The target was a DUF4268 domain-containing protein from the Terrabacteria group.

Target sequence: MDGLDDRLDSRQRAALDAIAESLRRDRMYSYLTLDQENRWIVACDAEEGHIDVRIGADGFDLDAWATSPGLFWDEEDERHRIAKERLARISLPAIARGFLLPNQEIWWDESDHGVGARVRHQLPFSTQEQLSQFALTYLAELNDLIAFVETKLVE

Starting minibinder sequence: MEKFADFERKFRKGNSAPLEPLYALLHRVVAGNYDRAEAFEELSETYSELMKTADAKMKKKIKALRFAIKFELNQ

This is the structural model for those sequences.
């Protein structure tokens, strides 16, 4: 395998194009781009969250994540809001403990001032026609997890 | 350590009456008194119906309950 190219062949490029088009039909903003390792991916931004689809050796690598914006933005007192965010940040690992699957992550998102969650899946090439449905399902599951954790945090 | 009891008490406070079908389902699932396929179908139907008229705060409660029910169903 020494130096054999890992360039995207025309079939893999067509698969990425089809995936991006499929996601666009579901009102997702989808586009082809390069990841940090200079590999072609489909990136997707939607109301429900974000998706990256990569072509791996034996299938698709699907990375989905979502954040909930401004958990405490309705708090009138800025000092009180900052204190609530600090407590939420500190409490989050304990509150989420026991509710995460092995392929899930959760964090306090400093940019969105709320809970973020991520899931990673490896899916067979045979699932290409269903990737948009899988992506929407994973985003829905992440948003449910976020809602559950947020309910526990605001107490 | 804690079951969903504290979570449920907080959700029942105030205007939680529309959520009763989901609470009832959660209780049956926690108690082991269910058929898995039927419970997933009931959850899906109940979720869809409740989301039709829910405001933003209620939608969060519905999603949190769906998480709790799915979590128990996948045990």
């Amino acid at each position: 395998m020494d130096g054999l190219d890992d360039r995207l062949d025309s079939r893999q490029r067509a698969a990425l194009d089809a995936i991006a088009e499929s996601l666009r039909r579901d009102r997702m903003y989808s586009y082809l781009t390069l990841d940090q390792e200079n590999r072609w991916i489909v990136a997707c931004d939607a109301e429900e969250g974000h998706i990256d689809v990569r072509i791996g050796a034996d299938g698709f690598d699907l990375d989905a994540w979502a954040t909930s914006p401004g958990l405490f933005w309705d708090e009138e007192d800025e000092r009180h809001r900052i204190a609530k965010e600090r407590l939420a940040r500190i409490s989050l690992p304990a509150i989420a403990r026991g509710f995460l699957l092995p392929n899930q992550e959760i964090w306090w998102d400093e940019s969105d001032h709320g809970v973020g969650a991520r899931v990673r899946h490896q899916l067979p090439f045979s699932t290409q026609e269903q990737l948009s449905q899988f992506a929407l399902t994973y985003l829905a599951e992440l948003n449910d997890l976020i809602a559950f954790v947020e309910t526990k945090l605001v107490e | 350590m804690e079951k969903f009891a504290d979570f449920e008490r907080k959700f029942r406070k105030g205007n939680s009456a529309p959520l009763e079908p989901l609470y009832a389902l959660l209780h049956r699932v926690v108690a082991g008194n269910y058929d898995r396929a039927e419970a997933f179908e009931e959850l899906s139907e109940t979720y869809s119906e409740l989301m039709k008229t829910a405001d933003a705060k209620m939608k969060k409660k519905i999603k949190a309950l769906r998480f709790a029910i799915k979590f128990e169903l996948n045990q």

Every structure and outcome described here was predicted by computation, not measured in an experiment.

The first mutant, F71R in helix 4 of the binder, showed a large decrease in predicted affinity. In the starting design, which served as the parent, F71 lay against G98 and F99 in a target loop. With arginine there, the binder could not be placed reliably on the target, probably because a charged group was a poor substitute for a nonpolar ring on that surface.

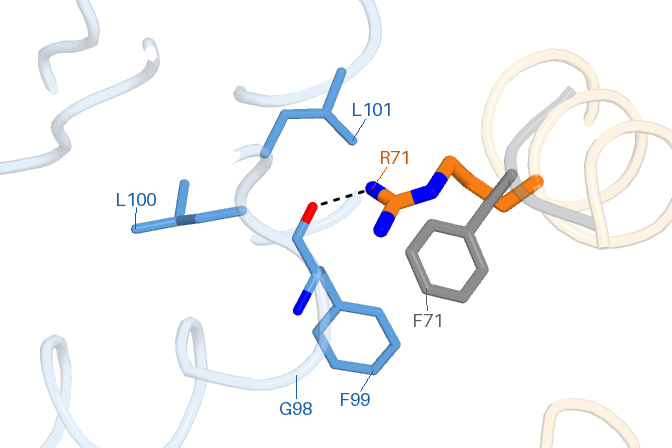
F71R near target G98, F99, L100 and L101, with the old side chain in gray, the new one in orange and target residues in blue. These views use one predicted model apiece and draw its polar contacts as dashes; the text counts only contacts that most of the models share.

F71Y also decreased predicted affinity, though less severely. The tyrosine kept the packing against target F99 and formed a hydrogen bond to the backbone of target G98, where phenylalanine had simply rested. The new bond may not have repaid the cost of drawing a hydroxyl out of water, and F71 was retained.

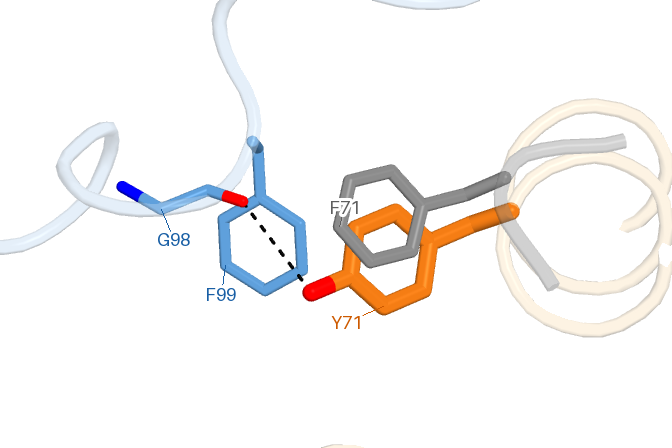
F71Y beside target G98 and F99.

F67W, one turn earlier in helix 4, was predicted to destabilize the complex. F67 spanned F99 in the target loop and D144, L145 and F148 in a target helix. Tryptophan kept the helix contacts but touched target Q104 in place of F99, while binder K10 gained a hydrogen bond to the backbone of target V154. The larger ring seemed to fit less well between loop and helix, and the parent stayed unchanged.

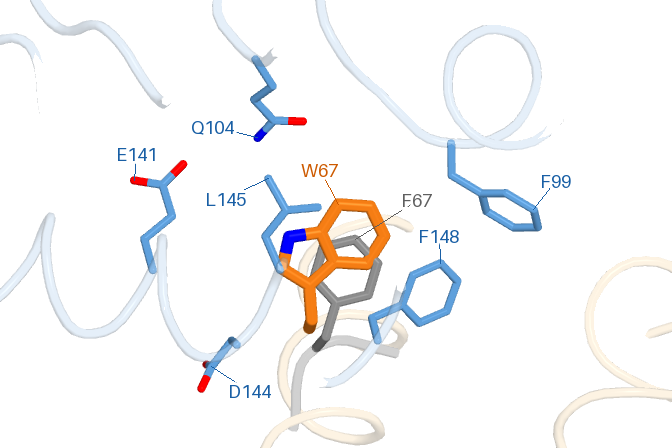
F67W among target F99, Q104, D144, L145 and F148.

With F7V, in helix 1 of the binder, predicted affinity increased. Phenylalanine had contacted target F148 and T151, whereas valine in this model met only F148. Elsewhere, binder D6 gained a salt bridge to target K152, and binder F4 lost touch with target F99. A smaller hydrophobic side chain may have let helix 1 settle more favorably against the target. This mutant became the parent.

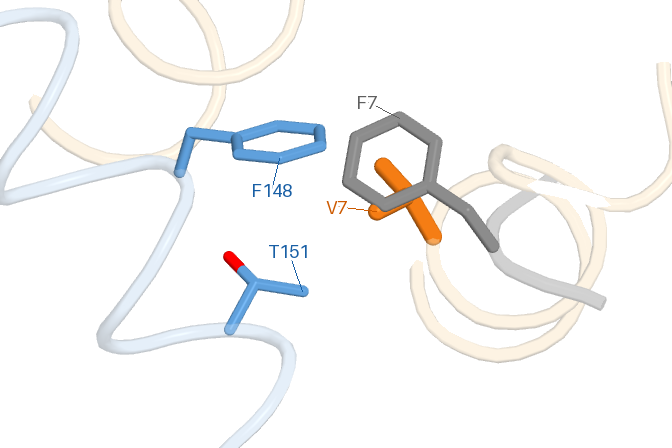
F7V beside target F148 and T151.

A64T, in helix 4, was predicted to destabilize the complex strongly. The alanine methyl group had sat against target A147 and F148, and the threonine mutant gave no dependable bound arrangement. Helices that meet at an alanine can approach closely, so there was probably little room for a larger side chain.

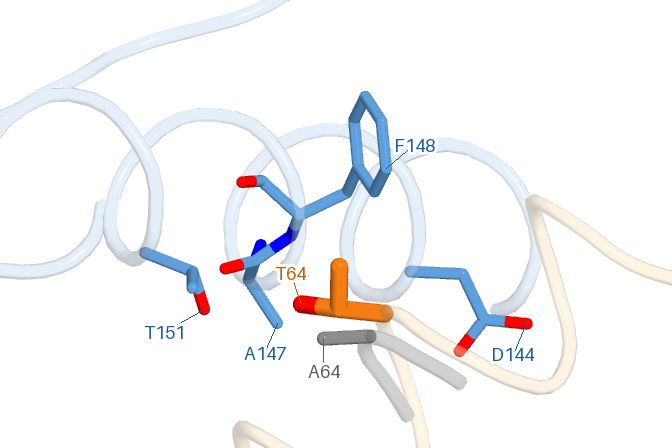
A64T overlaid on the parent's pose, with target D144, A147, F148 and T151.

With R66I, also in helix 4, predicted affinity decreased steeply. The arginine had formed a salt bridge with target D144, which isoleucine could not reproduce, and the mutant's position on the target was uncertain. Loss of the charge pair was the simplest explanation, although one mutation could not separate the role of charge from that of length or shape.

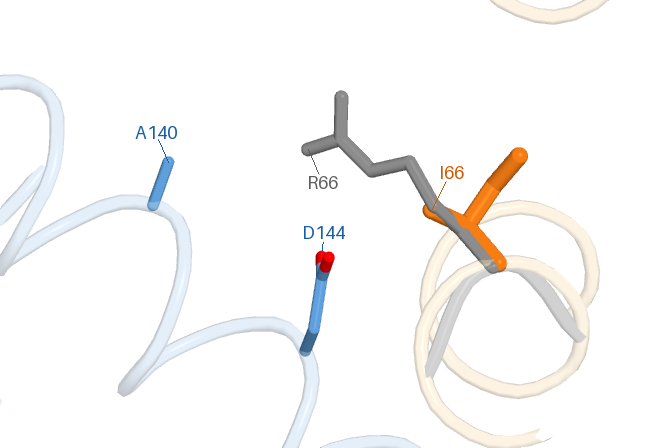
R66I overlaid on the parent's pose, with target A140 and D144.

F67K brought a large decrease in predicted affinity. The parent's ring had nestled among target F99, D144, L145 and F148, and no credible complex emerged with lysine. Although the acidic D144 was nearby, the site was mostly nonpolar and probably ill suited to a flexible chain ending in a charge.

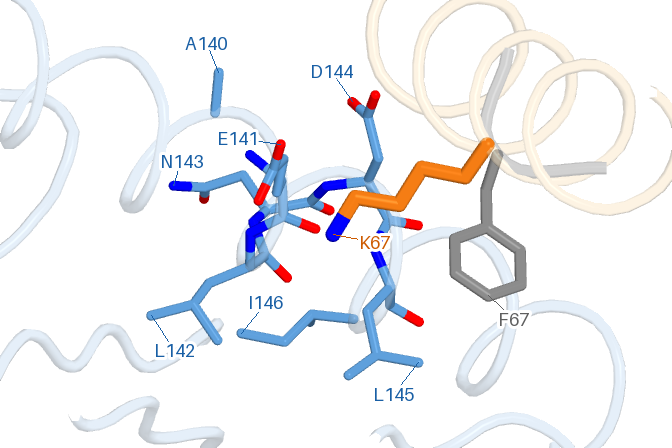
F67K superimposed on the parent's pose, with target residues A140 through I146.

Y23L, in helix 2 of the binder, was predicted to stabilize the complex greatly. Neither tyrosine nor leucine made a consistent contact with the target, and the only interface change was the loss of a backbone hydrogen bond between binder K3 and target K152. The contacts therefore did not explain the gain. Leucine favors helices and might have improved the binder's own fold, but that remained conjecture. The parent now carried F7V+Y23L.

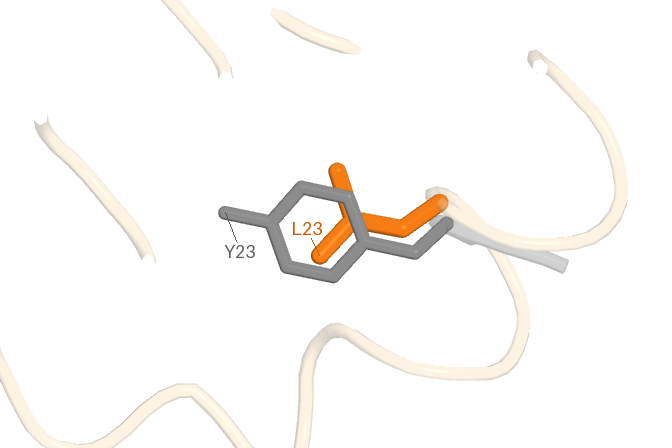
Y23L in the binder, with no target residue close enough to be drawn.

F67R was predicted to destabilize this parent's complex severely. Phenylalanine had still bridged target F99, D144, L145 and F148, and arginine, like lysine, left the binder without a reliable placement. Any attraction to D144 was apparently too little to make up for removing a hydrophobic ring.

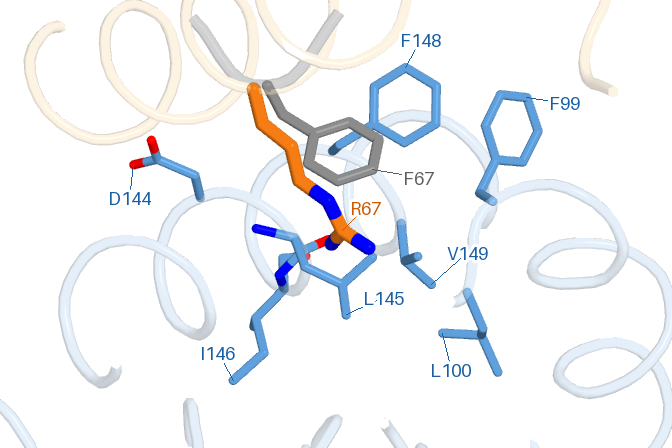
F67R overlaid on the parent's pose, with target F99, D144, L145 and F148.

D6L, in helix 1, sharply decreased predicted affinity. The aspartate had lain against target K152 and formed a salt bridge with it, despite the like charge of target E155 nearby. Leucine found no lasting partner, and the packing of binder V7 on target T151 and of binder F71 on target G98, both present in this parent, disappeared. The salt bridge appeared to be worth more than any relief from repulsion, and D6 was kept.

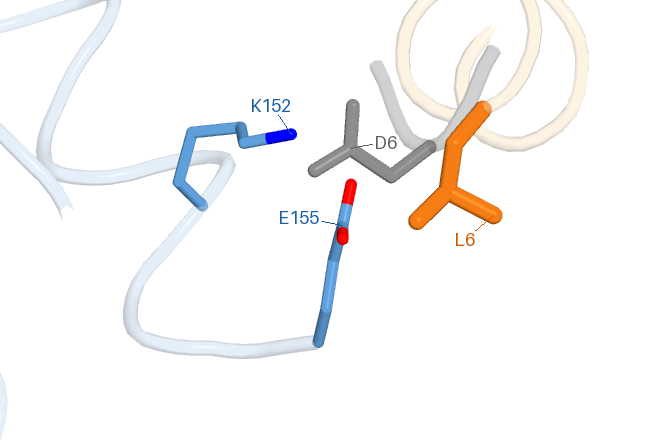
D6L near target K152 and E155.

For A64M, the predicted result was a heavily destabilized complex. Alanine had fitted against target A147 and F148, but the methionine mutant could not be positioned with confidence. Methionine is unbranched and nonpolar, so its failure alongside threonine pointed to size as the likely problem.

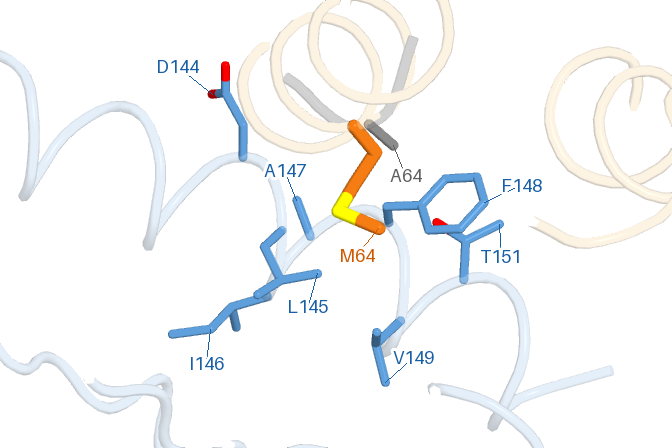
A64M superimposed on the parent's pose, with target D144, A147, F148 and T151.

V7L left predicted affinity essentially unchanged. Valine in this parent touched target F148 and T151, and leucine did the same. Binder K13 gained a salt bridge to target E155 while binder D6 lost its bridge to target K152, and the two changes may have offset each other. The position seemed to tolerate either aliphatic side chain, and the parent kept valine.

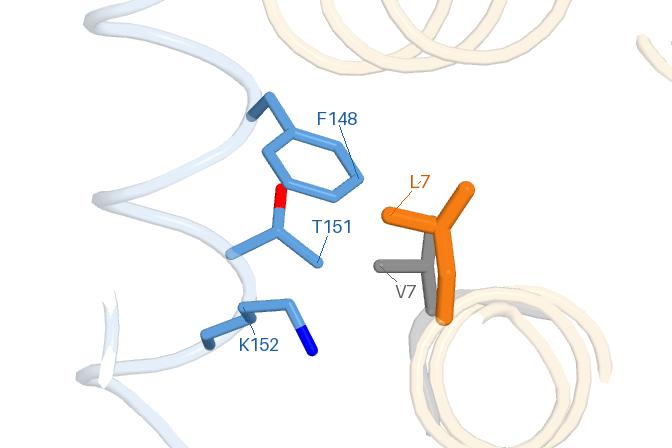
V7L beside target F148, T151 and K152.

F4Y, in the binder's N-terminal loop, increased predicted affinity. Phenylalanine had reached only target F148 in this parent, whereas tyrosine lay against both F99 and F148. Binder V7 also picked up a contact with target K152, while binder F71 lost its contact with target G98. The slightly longer side chain may have covered the two target rings more fully. The mutation was carried forward, making the parent F4Y+F7V+Y23L.

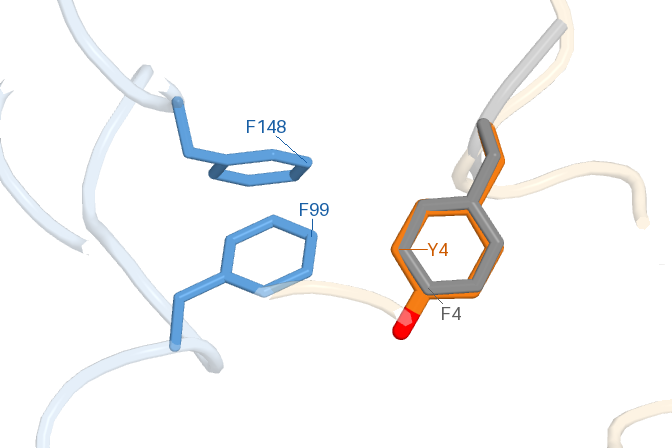
F4Y beside target F99 and F148.

A64I caused a large decrease in predicted affinity. Isoleucine preserved the alanine's contacts with target A147 and F148 and added one with T151. However, binder V7 came away from target F148 and T151, and binder K10 no longer rested on T151. The extra bulk probably crowded helix 1 off the target, so that one added contact came at the expense of others.

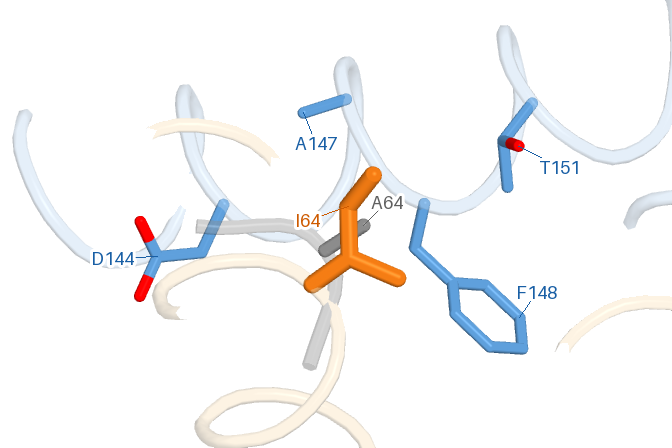
A64I among target D144, A147, F148 and T151.

F67A was predicted to destabilize the complex greatly. A methyl group replaced the ring that had touched target F99, D144, L145 and F148, and the binding mode became uncertain. Since alanine introduced neither charge nor bulk, this result suggested that the ring's packing was itself needed.

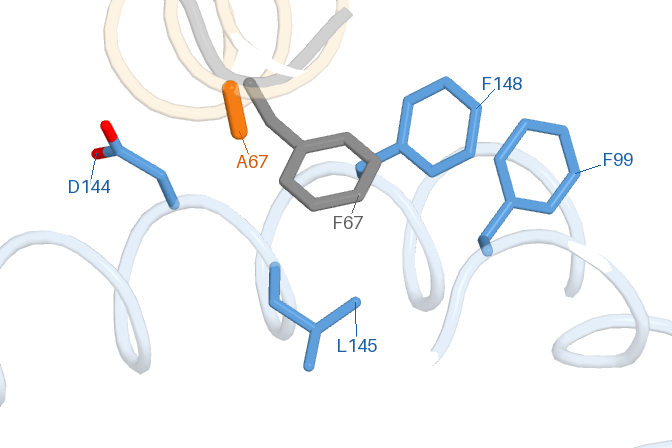
F67A overlaid on the parent's pose, with target F99, D144, L145 and F148.

With K3Q, in the N-terminal loop, predicted affinity decreased sharply. The residue's own contacts did not account for this, since glutamine, like lysine, lay against target F99 and made a backbone hydrogen bond to target K152. The difference appeared at binder K10, which lost its hydrogen bonds to the backbone of target T151, K152 and V154. Removing a positive charge may have shifted helix 1 or weakened attraction to the acidic target, and K3 stayed.

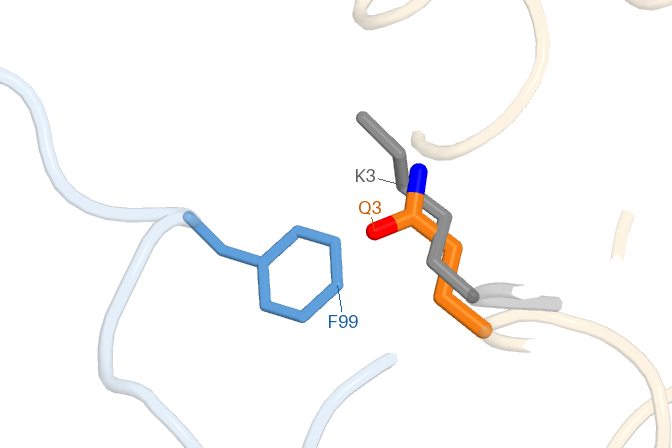
K3Q beside target F99.

F71W made no appreciable difference to predicted affinity. Phenylalanine in this parent touched only target F99, while tryptophan spread across G98, F99, L100 and L101. This part of the target loop seemed to have room for a larger ring, but the wider coverage brought no clear benefit, and F71 was retained.

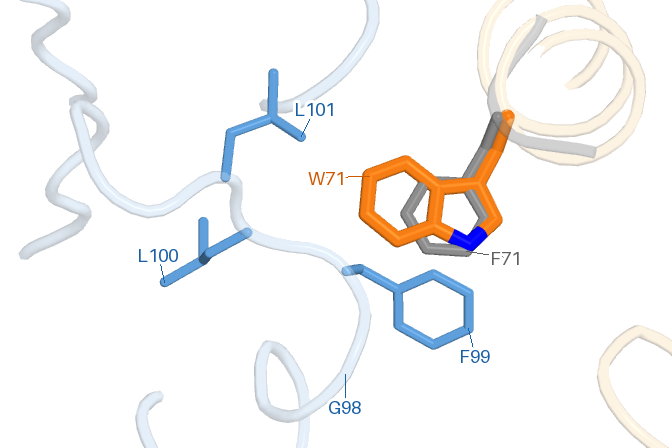
F71W near target G98, F99, L100 and L101.

V7N was predicted to destabilize the complex strongly. Valine had been seated against target F148, T151 and K152, and asparagine yielded no trustworthy bound structure. The two residues are similar in size, so the likely cause was placing a polar amide against the F148 ring, perhaps compounded by asparagine's low preference for helices.

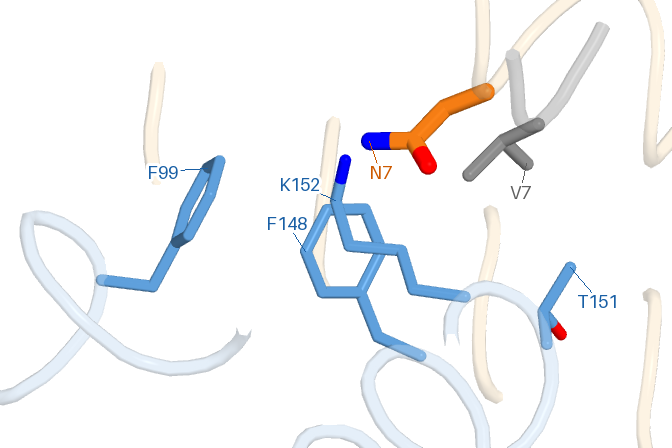
V7N superimposed on the parent's pose, with target F99, F148, T151 and K152.

V7S decreased predicted affinity, though by less than asparagine had. Serine only grazed target F148, T151 and K152, where valine had packed, and the salt bridge from binder D6 to target K152 was lost. The side chain was probably too small and polar to hold this part of helix 1 against the target, and valine remained.

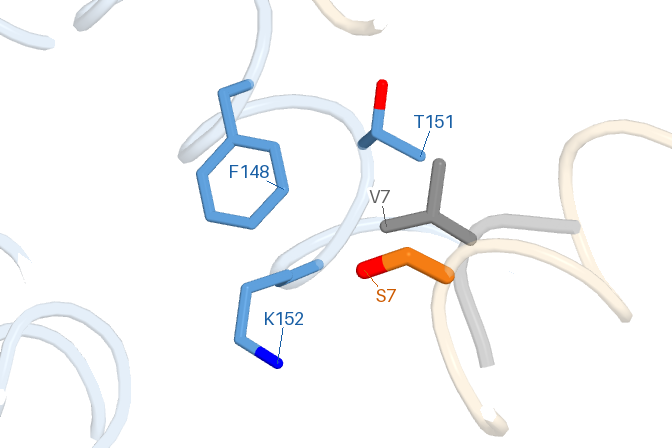
V7S beside target F148, T151 and K152.

The best design overall was F4Y+F7V+Y23L, which had a confidently modelled interface and much higher predicted affinity than the starting sequence.

Final minibinder sequence: MEKYADVERKFRKGNSAPLEPLLALLHRVVAGNYDRAEAFEELSETYSELMKTADAKMKKKIKALRFAIKFELNQ

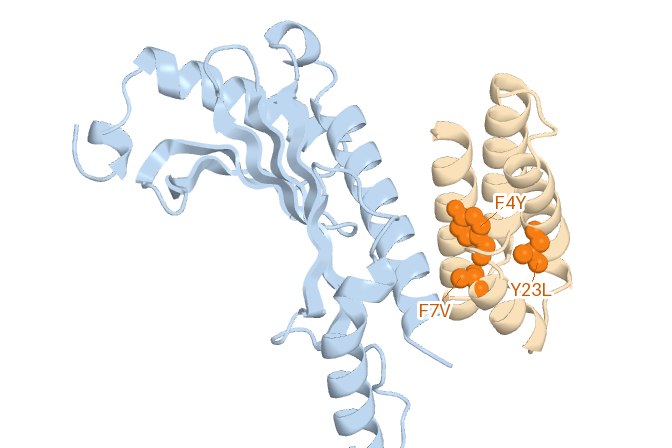
The whole final complex, with the target in pale blue, the binder in pale orange and the side chains of F4Y+F7V+Y23L as orange spheres.

Taken together, the predictions favored a binder that covered target F99 and F148 with closely fitted hydrophobic side chains from helix 4, helix 1 and the N-terminal loop. Binder position 67 called for phenylalanine, with tryptophan worse and alanine, lysine and arginine far worse. Position 64, facing target A147 and F148, favored alanine over every larger residue tried. Position 71 accepted phenylalanine or tryptophan, but tyrosine and especially arginine lowered predicted affinity. Position 7 suited valine or leucine better than a bulky ring or a polar group, and position 4 preferred tyrosine to phenylalanine. Away from the interface, leucine was strongly favored over tyrosine at position 23.

Around that hydrophobic center, the predictions favored keeping binder R66 paired with target D144, binder D6 paired with target K152, and lysine at position 3. Binder K10, F11, K60, K63 and A68 also touched the target in the final model, but were never mutated, so their preferences remained untested. The changes to avoid were added bulk at position 64, charged residues at 67 or 71, loss of the ring at 67, polar residues at 7, and removal of the charges at 3, 6 or 66.